The surface this binder covers is a stretch of β-sheet on a DUF995 domain-containing protein from Methylovirgula sp. 4M-Z18. Hydrophobic side chains lie exposed across the strands, with acidic residues alongside them. The binder is a 63-residue helical minibinder. All structures and changes in binding described here are computed, and none is measured.

Target sequence: MATAVAAIVPTAMAAQSETAKALAGKPLTGSELTQLYRNRTWIWDHGGGYFAAKDNTFNAWSGKGSSASYGEGVWFTASGGRLCFDAEWHSAQGNAPALTCFSHREKNGVIYQRREPAGAWYIFKHARVKHDDAYLKLQLGDRVAGHIPRIKERLASN

Starting binder: MSKLTKKERLYYKIYKRALKHLEYYYDLLDDDESDDKKDMAKTIANVKKKIEKYEKKAKKAKD

The two are predicted to dock like this:
């Protein structure tokens, strides 16, 4: 109950036609996934998550105002083109663990992504990057650390 | 774990949980010689090193 909502949903909706193309491709390797995510913040609606290369830590925040939460955890790659982060989420409702995984496949220079276990495949990165590709939401640097103290202060005062 | 800081205890717990997930995915692979299985073995070894570092620090505190 308390932090099930703290499982943060990166915003991506898939067209069904992308499933066939993704499945015809190949999963990204752990090395390719690390190159995509290391030292980058994934910016999502009302939040973001930072993938540190040094120690594979993952730090995140999500939500608006008094419903905001923050996450502390680790990220790792796994078979099937998986990029996962396993975090403890802290909110007004309490603390809860959550594992979030995204699968990645490549065909003809296009990277497809889906949220596990039941998300549909969508284009993460076109062969020639388009301005609205989800890939562009991965931005170099830690863009999360500055948000965490305010959320912690709000949670401590409640 | 009394010598570990609160943050270190949190990350120790998280690394232990991550290891269980990785071992699950590793055990699903049927070909020991596959590149996927070799890559996962490396990832698992790195996570185990992190866990051992925390366990070693906790043991020193008890001496």
């Amino acid at each position: 109950m308390a932090t099930a909502v703290a499982a943060i949903v990166p915003t991506a909706m898939a067209a069904q036609s992308e499933t066939a193309k993704a499945l015809a491709g190949k999963p990204l390797t752990g090395s390719e996934l690390t190159q995509l995510y290391r030292n980058r913040t994934w910016i999502w609606d009302h939040g973001g998550g930072y993938f540190a290369a040094k120690d594979n830590t993952f730090n995140a925040w999500s939500g608006k105002g008094s419903s905001a939460s923050y996450g502390e955890g680790v990220w790792f790659t796994a078979s099937g083109g998986r990029l996962c982060f396993d975090a403890e989420w802290h909110s007004a409702q309490g603390n809860a663990p959550a594992l979030t995984c995204f699968s990645h496949r490549e065909k003809n220079g296009v990277i497809y992504q889906r949220r596990e276990p039941a998300g549909a495949w969508y284009i993460f990165k076109h062969a020639r990057v388009k301005h609205d590709d989800a890939y562009l939401k991965l931005q170099l640097g830690d863009r999360v650390a500055g948000h965490i103290p305010r959320i912690k202060e709000r949670l401590a005062s409640n | 774990m009394s010598k570990l800081t609160k943050k270190e205890r949190l990350y120790y717990k998280i690394y232990k949980r991550a290891l269980k997930h990785l071992e699950y995915y590793y055990d699903l692979l049927d070909d020991d010689e596959s590149d996927d299985k070799k890559d996962m073995a490396k990832t698992i070894a790195n996570v185990k090193k992190k866990i051992e570092k925390y366990e070693k620090k906790a043991k020193k505190a008890k001496d």

Follow the binder's first helix across the sheet. Its Lys7, Leu10, Tyr11, Ile14 and Tyr15 cover the target's Glu72, Gly73 and Val74, and its Arg17 pairs with the target's Asp86 and Glu88. Further along, Ala18 and Leu22 meet target Phe76, His21 meets target Leu99, and Tyr25 rests on target Ala78 and Arg82. Met40 reaches from the binder's second helix to target Ala78 and Ser79. Each round makes one or more swaps in the working design, the best binder so far, and is judged against it.

Round 1 is Y25L, and its predicted effect is strongly unfavorable for binding. The binder's Tyr25 lies against target Ala78 and Arg82, whereas the leucine variant cannot be placed reliably on the target. A flat ring may suit that spot better than a branched chain, but there are no new contacts to check this against.

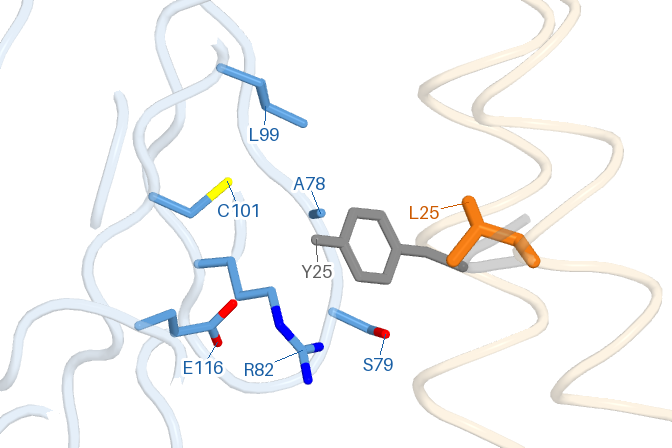
Y25L, with the old side chain in gray, the new one in orange, and target residues including Ala78 and Arg82 in blue. The close-ups each come from a single predicted structure, whose polar contacts are dashed; the text follows the consensus of the predictions, so the two can differ.

If I had to sum up the prediction for round 2, R17N/A18L/L22K, it'd be much worse. The swaps remove the charge that pairs with target Asp86 and Glu88, and put extra bulk and a lysine where the binder meets target Phe76. No dependable bound structure emerges, and any of these changes could be responsible.

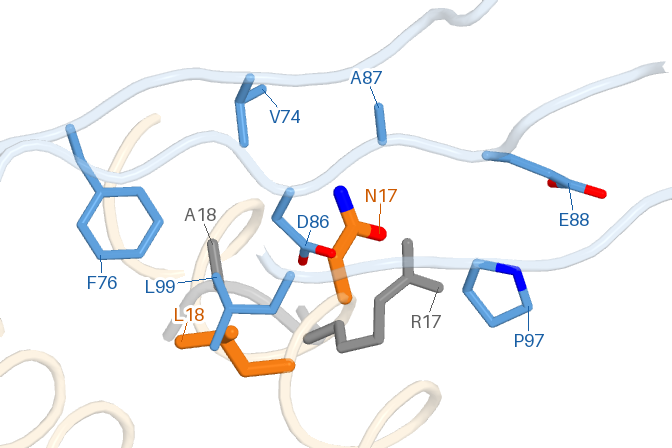
R17N and A18L, with target Phe76, Asp86 and Glu88.

For round 3, consider Y25G. Relative to the working design, predicted affinity is lowered. Glycine gives up the packing against target Ala78 and Arg82, and it generally destabilizes helices too. Binder Thr43 gains a hydrogen bond to target Thr77, while Arg17 loses its salt bridge to target Glu88. The contacts do not explain why glycine costs less than leucine.

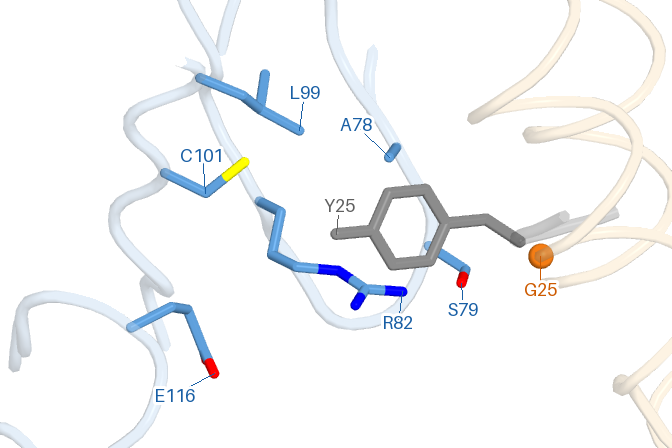
Y25G, with target Ala78, Ser79 and Arg82.

With L10R/Y11R in round 4, the modelled complex seems more loosely bound. Binder Arg10 only grazes target Glu72 and Glu88, where leucine packed. Arg11 trades tyrosine's contact with target Thr57, Gly73 and Val74 for a salt bridge to Glu72. Meanwhile, the binder's Lys7 loses its own bridge to Glu72, and Arg17 its bridge to Glu88. The added charge appears to displace existing pairs while sacrificing packing.

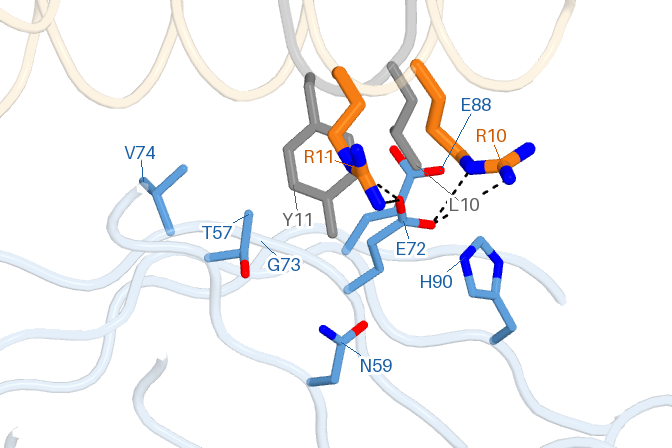
L10R and Y11R, with target Glu72, Val74 and Glu88.

With H21W in round 5, predicted binding comes out stronger than for the working design. The binder's histidine packs only against target Leu99, while tryptophan spans both Leu99 and Phe76. Its larger ring system probably buries more of this hydrophobic patch. Trp21 is carried forward.

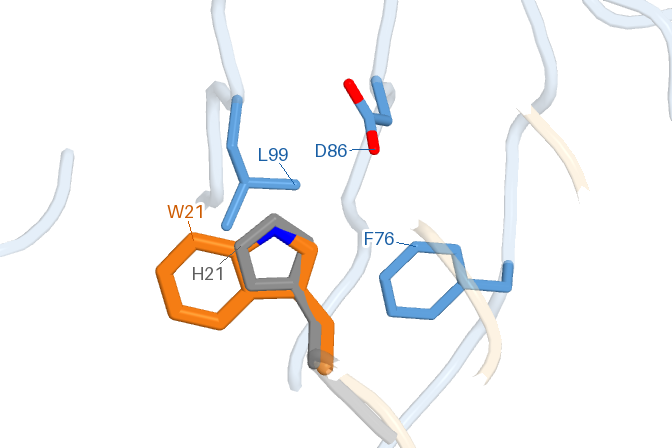
H21W, with target Phe76, Asp86 and Leu99.

Round 6 is Y25F/M40L, and its computed effect is strongly unfavorable for binding. Binder Phe25 keeps target Ala78 and Arg82 and adds Phe76. Leu40 keeps target Ala78 but loses Ser79. Elsewhere, binder Tyr11 leaves target Val74 and hydrogen bonds to Asn59. These modest shifts hardly explain so large a drop, and this round alone cannot separate the swaps.

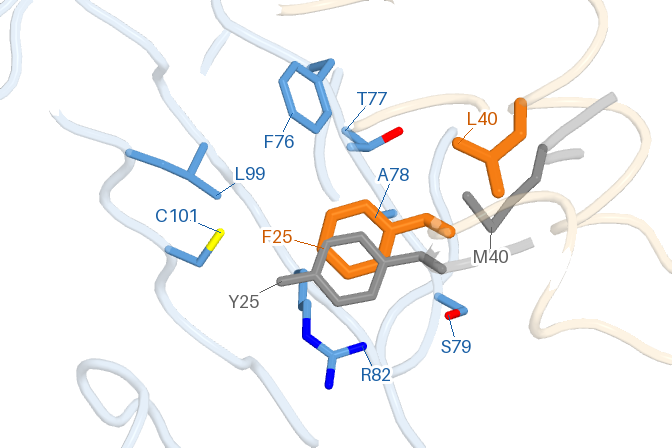
Y25F and M40L, with target Phe76, Ala78, Ser79 and Arg82.

In a word, the prediction for round 7, A18V/Y25F, is better. Binder Val18 keeps alanine's contact with target Phe76 and extends to Val74, and Phe25 again adds Phe76. Fuller coverage of the hydrophobic patch is a plausible reason, though neither swap is tested alone. Since Y25F appears here too, suspicion for round 6 shifts toward M40L. Val18 and Phe25 both join the working design.

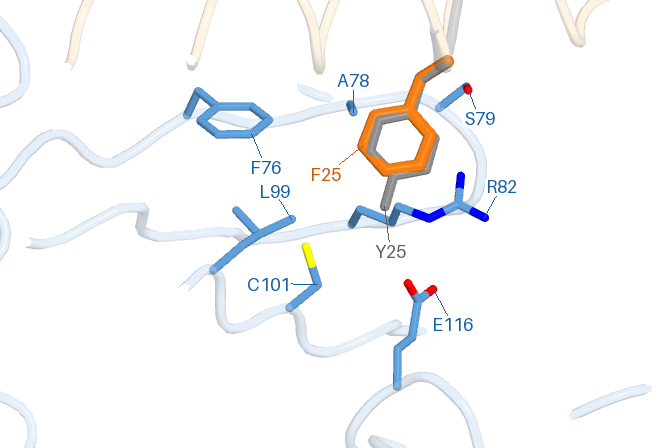
Y25F, with target Phe76, Ala78 and Arg82.

For round 8, consider K13Y/V18M/M40F. Expected affinity is sharply lowered. Binder position 13 only brushes target Glu88 with either residue, and Met18 meets target Val74 and Phe76 as valine does. Phe40 loses target Ser79, just as Leu40 did. Larger side chains may crowd the interface, but the contacts do not identify a culprit.

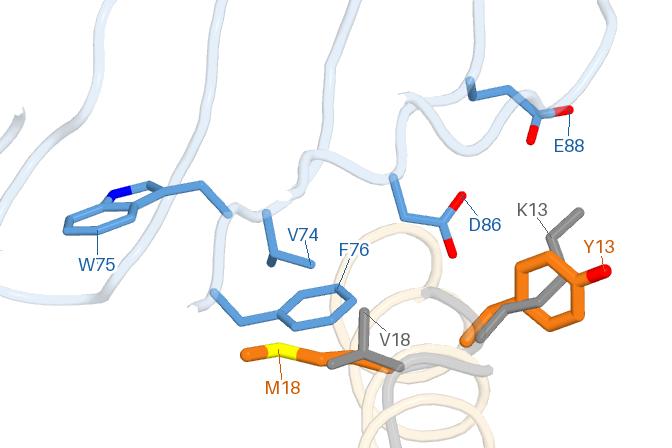
V18M and K13Y, with target Val74, Phe76 and Glu88.

With K7H in round 9, the modelled complex seems about as tightly bound. The binder's Lys7 forms a salt bridge with target Glu72 but also sits near the like charge of target Lys152. Histidine hardly reaches Glu72, so losing an attraction and a repulsion together may roughly cancel. The swap is not kept.

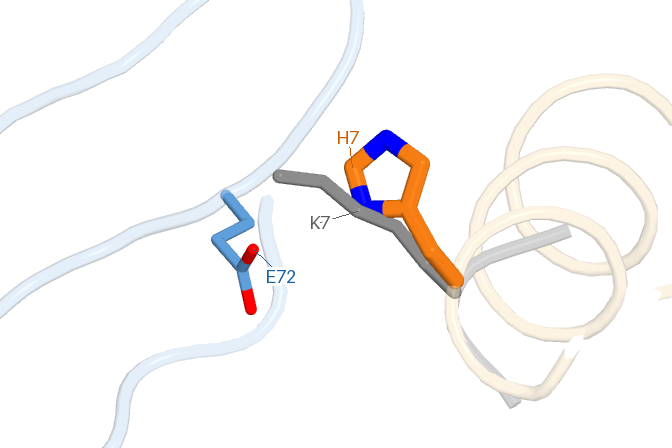
K7H, with target Glu72.

With Y15D/L29I/D39S in round 10, predicted binding comes out about equal to the working design. Binder Asp15 loses tyrosine's hydrogen bond to the target's Asp55 backbone and most of its contact with Val74. Ile29 rests on target Ser79 as leucine does, and Ser39 drops a hydrogen bond to the target's Gly30 backbone. New contacts may compensate, including one from binder Lys50 to the Asp55 backbone. The working design stays as it is.

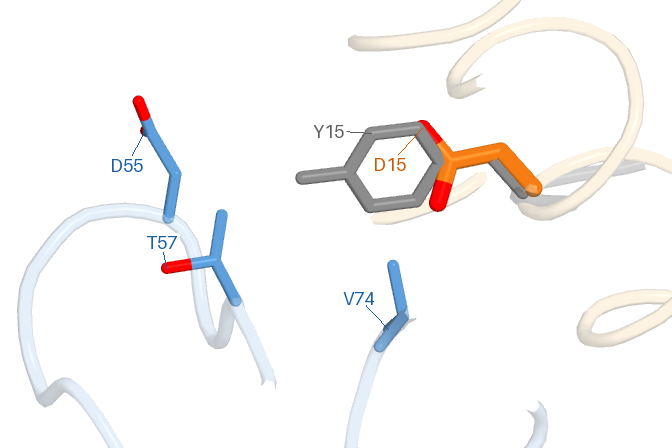
Y15D, with target Asp55, Thr57 and Val74.

Round 11 is V18T/F25A, and its predicted effect is unfavorable for binding. Binder Thr18 stays on target Phe76 but exchanges Val74 packing for a hydrogen bond to Asp86. Ala25 gives up target Phe76 and Ala78 and scarcely reaches Arg82. Binder Trp21 picks up Ala78 and Arg82, apparently without making up for the lost packing.

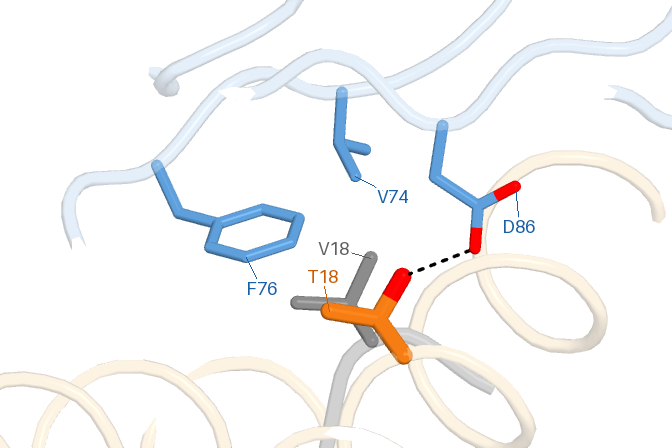
V18T, with target Val74, Phe76 and Asp86.

Summed up briefly, the prediction for round 12, V18K/M40R, is far worse. Long, charged side chains replace the binder's nonpolar contacts with target Val74, Phe76, Ala78 and Ser79. Burying charge there is likely to be costly, but no trustworthy complex is available to show it.

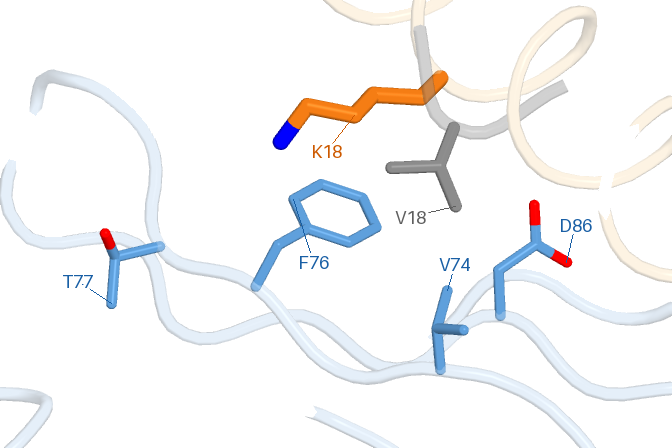
V18K, with target Val74, Phe76 and Asp86.

For round 13, consider W21R. Predicted affinity is neither clearly raised nor lowered. In the working design, Trp21 covers target Phe76 and Leu99 and now also hydrogen bonds to Asp86. Arginine seems able to do both jobs here, laying its long chain over the same residues and forming a salt bridge with Asp86. Trp21 stays.

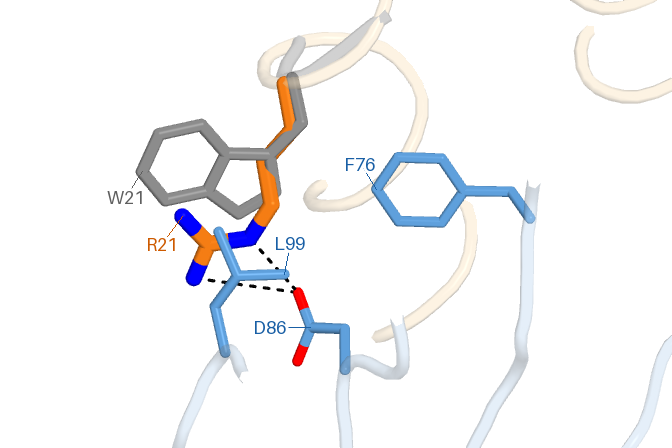
W21R, with target Phe76, Asp86 and Leu99.

With L29H in round 14, the computed complex seems about as tightly bound as before. This binder loop residue leans on target Ser79 whether it is leucine or histidine, as isoleucine did in round 10. The position appears tolerant, and Leu29 remains.

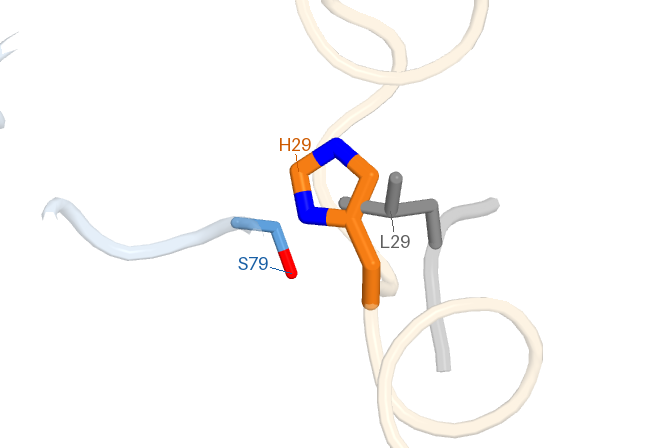
L29H, with target Ser79.

With W21L in round 15, predicted binding comes out weaker. Leucine still touches target Phe76 and Leu99 but cannot hydrogen bond to Asp86. Nearby packing also thins, with binder Ile14 losing target Gly73 and Val18 losing target Val74. Set beside tryptophan and arginine, this suggests that reach and a polar group matter in addition to hydrophobic contact.

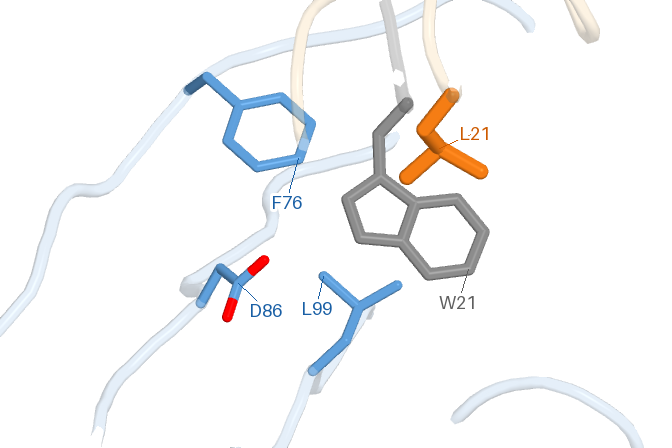
W21L, with target Phe76, Asp86 and Leu99.

Round 16 is K7H/Y11M/N46R, and its predicted effect is favorable for binding. Binder His7 replaces the salt bridge to target Glu72 with a hydrogen bond and avoids the like charge of Lys152. Met11 keeps only target Gly73, giving up Thr57, Glu72 and Val74. Binder position 46 has no lasting target contact before or after. K7H alone was neutral, so the gain seems to need at least one of its companions, though the contacts do not say which. All three swaps are carried forward.

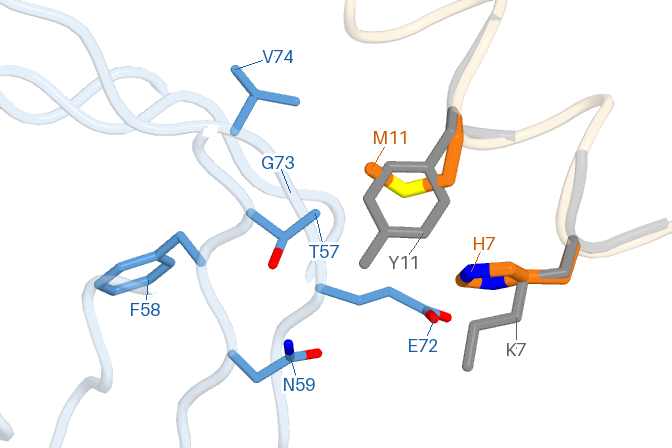
Y11M and K7H, with target Thr57, Glu72, Gly73 and Val74.

If I had to sum up round 17, V18N, the computed verdict would be much worse. The binder's valine touches target Val74, Phe76 and Asp86, and asparagine retains only Val74. Binder Trp21 also loses its hydrogen bond to Asp86. An amide is costly to remove from water, and this largely nonpolar spot probably offers it little in return.

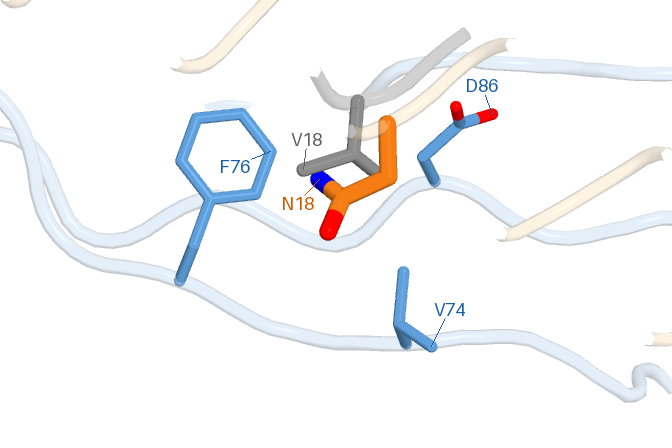
V18N, with target Val74, Phe76 and Asp86.

For round 18, consider M11L/W21R. Predicted affinity is greatly lowered. Binder Leu11 meets target Gly73 as methionine does. Arg21 pairs with target Asp86 and touches Leu99, but this time misses Phe76. Binder Phe25 also loses Phe76, and Val18 loses target Val74. W21R was neutral in round 13, so either M11L is costly or arginine fits less well in the altered binder.

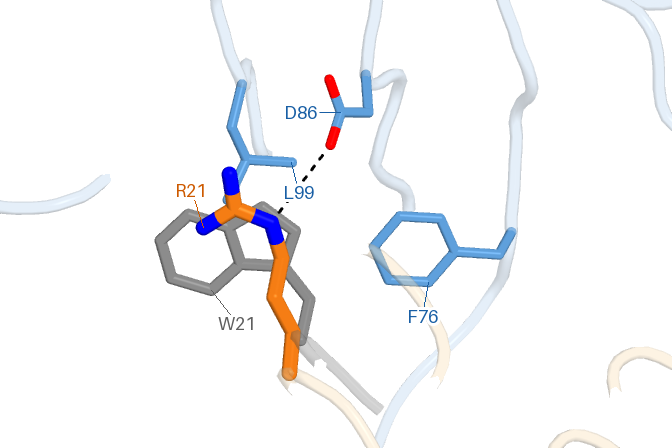
W21R, with target Phe76, Asp86 and Leu99.

The best design overall is the one from round 16, which differs from the start by K7H/Y11M/A18V/H21W/Y25F/N46R. It is predicted to bind far better than the starting binder, and its interface is modelled with confidence.

Final binder: MSKLTKHERLMYKIYKRVLKWLEYFYDLLDDDESDDKKDMAKTIARVKKKIEKYEKKAKKAKD

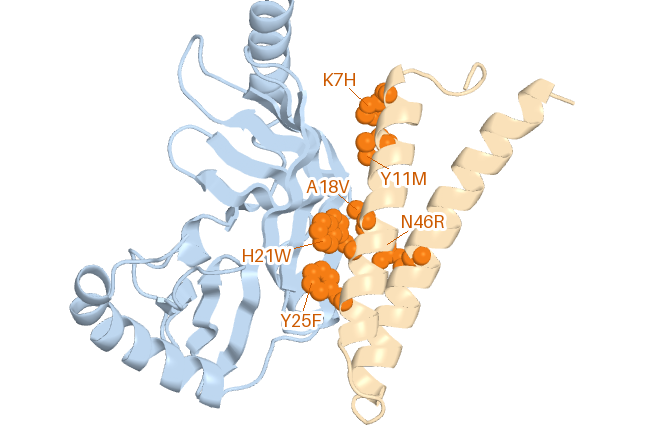
The final complex, with the target in pale blue, the binder in pale orange, and side chains that differ from the start as orange spheres.

What does this target want from a binder? The predictions favor a helix that covers target Val74, Phe76 and Leu99, with binder positions 18, 21 and 25 at the heart of the interface and Ile14 and Leu22 packing alongside. At 18 they favor a compact nonpolar residue such as valine. At 21 they favor tryptophan, which combines broad packing with a hydrogen bond to target Asp86, while arginine matches it in only one setting. At 25 they favor an aromatic ring over target Ala78 and Arg82.

Around that core, the favored design meets the target's acids with polar partners: binder His7 with Glu72, Arg17 with Asp86, and Lys50 with Asp55. It also keeps Met40 against target Ala78 and Ser79. Every round that replaces this methionine is predicted to be far worse, although none changes it alone. Binder positions 15, 29 and 39 look more forgiving.

The predictions argue against asparagine at binder position 18, leucine at 21, and loss of the ring at 25. With less certainty, because the swaps come in groups, they also argue against bulk or charge at 18 and against trading the packing at 10 and 11 for extra positive charge.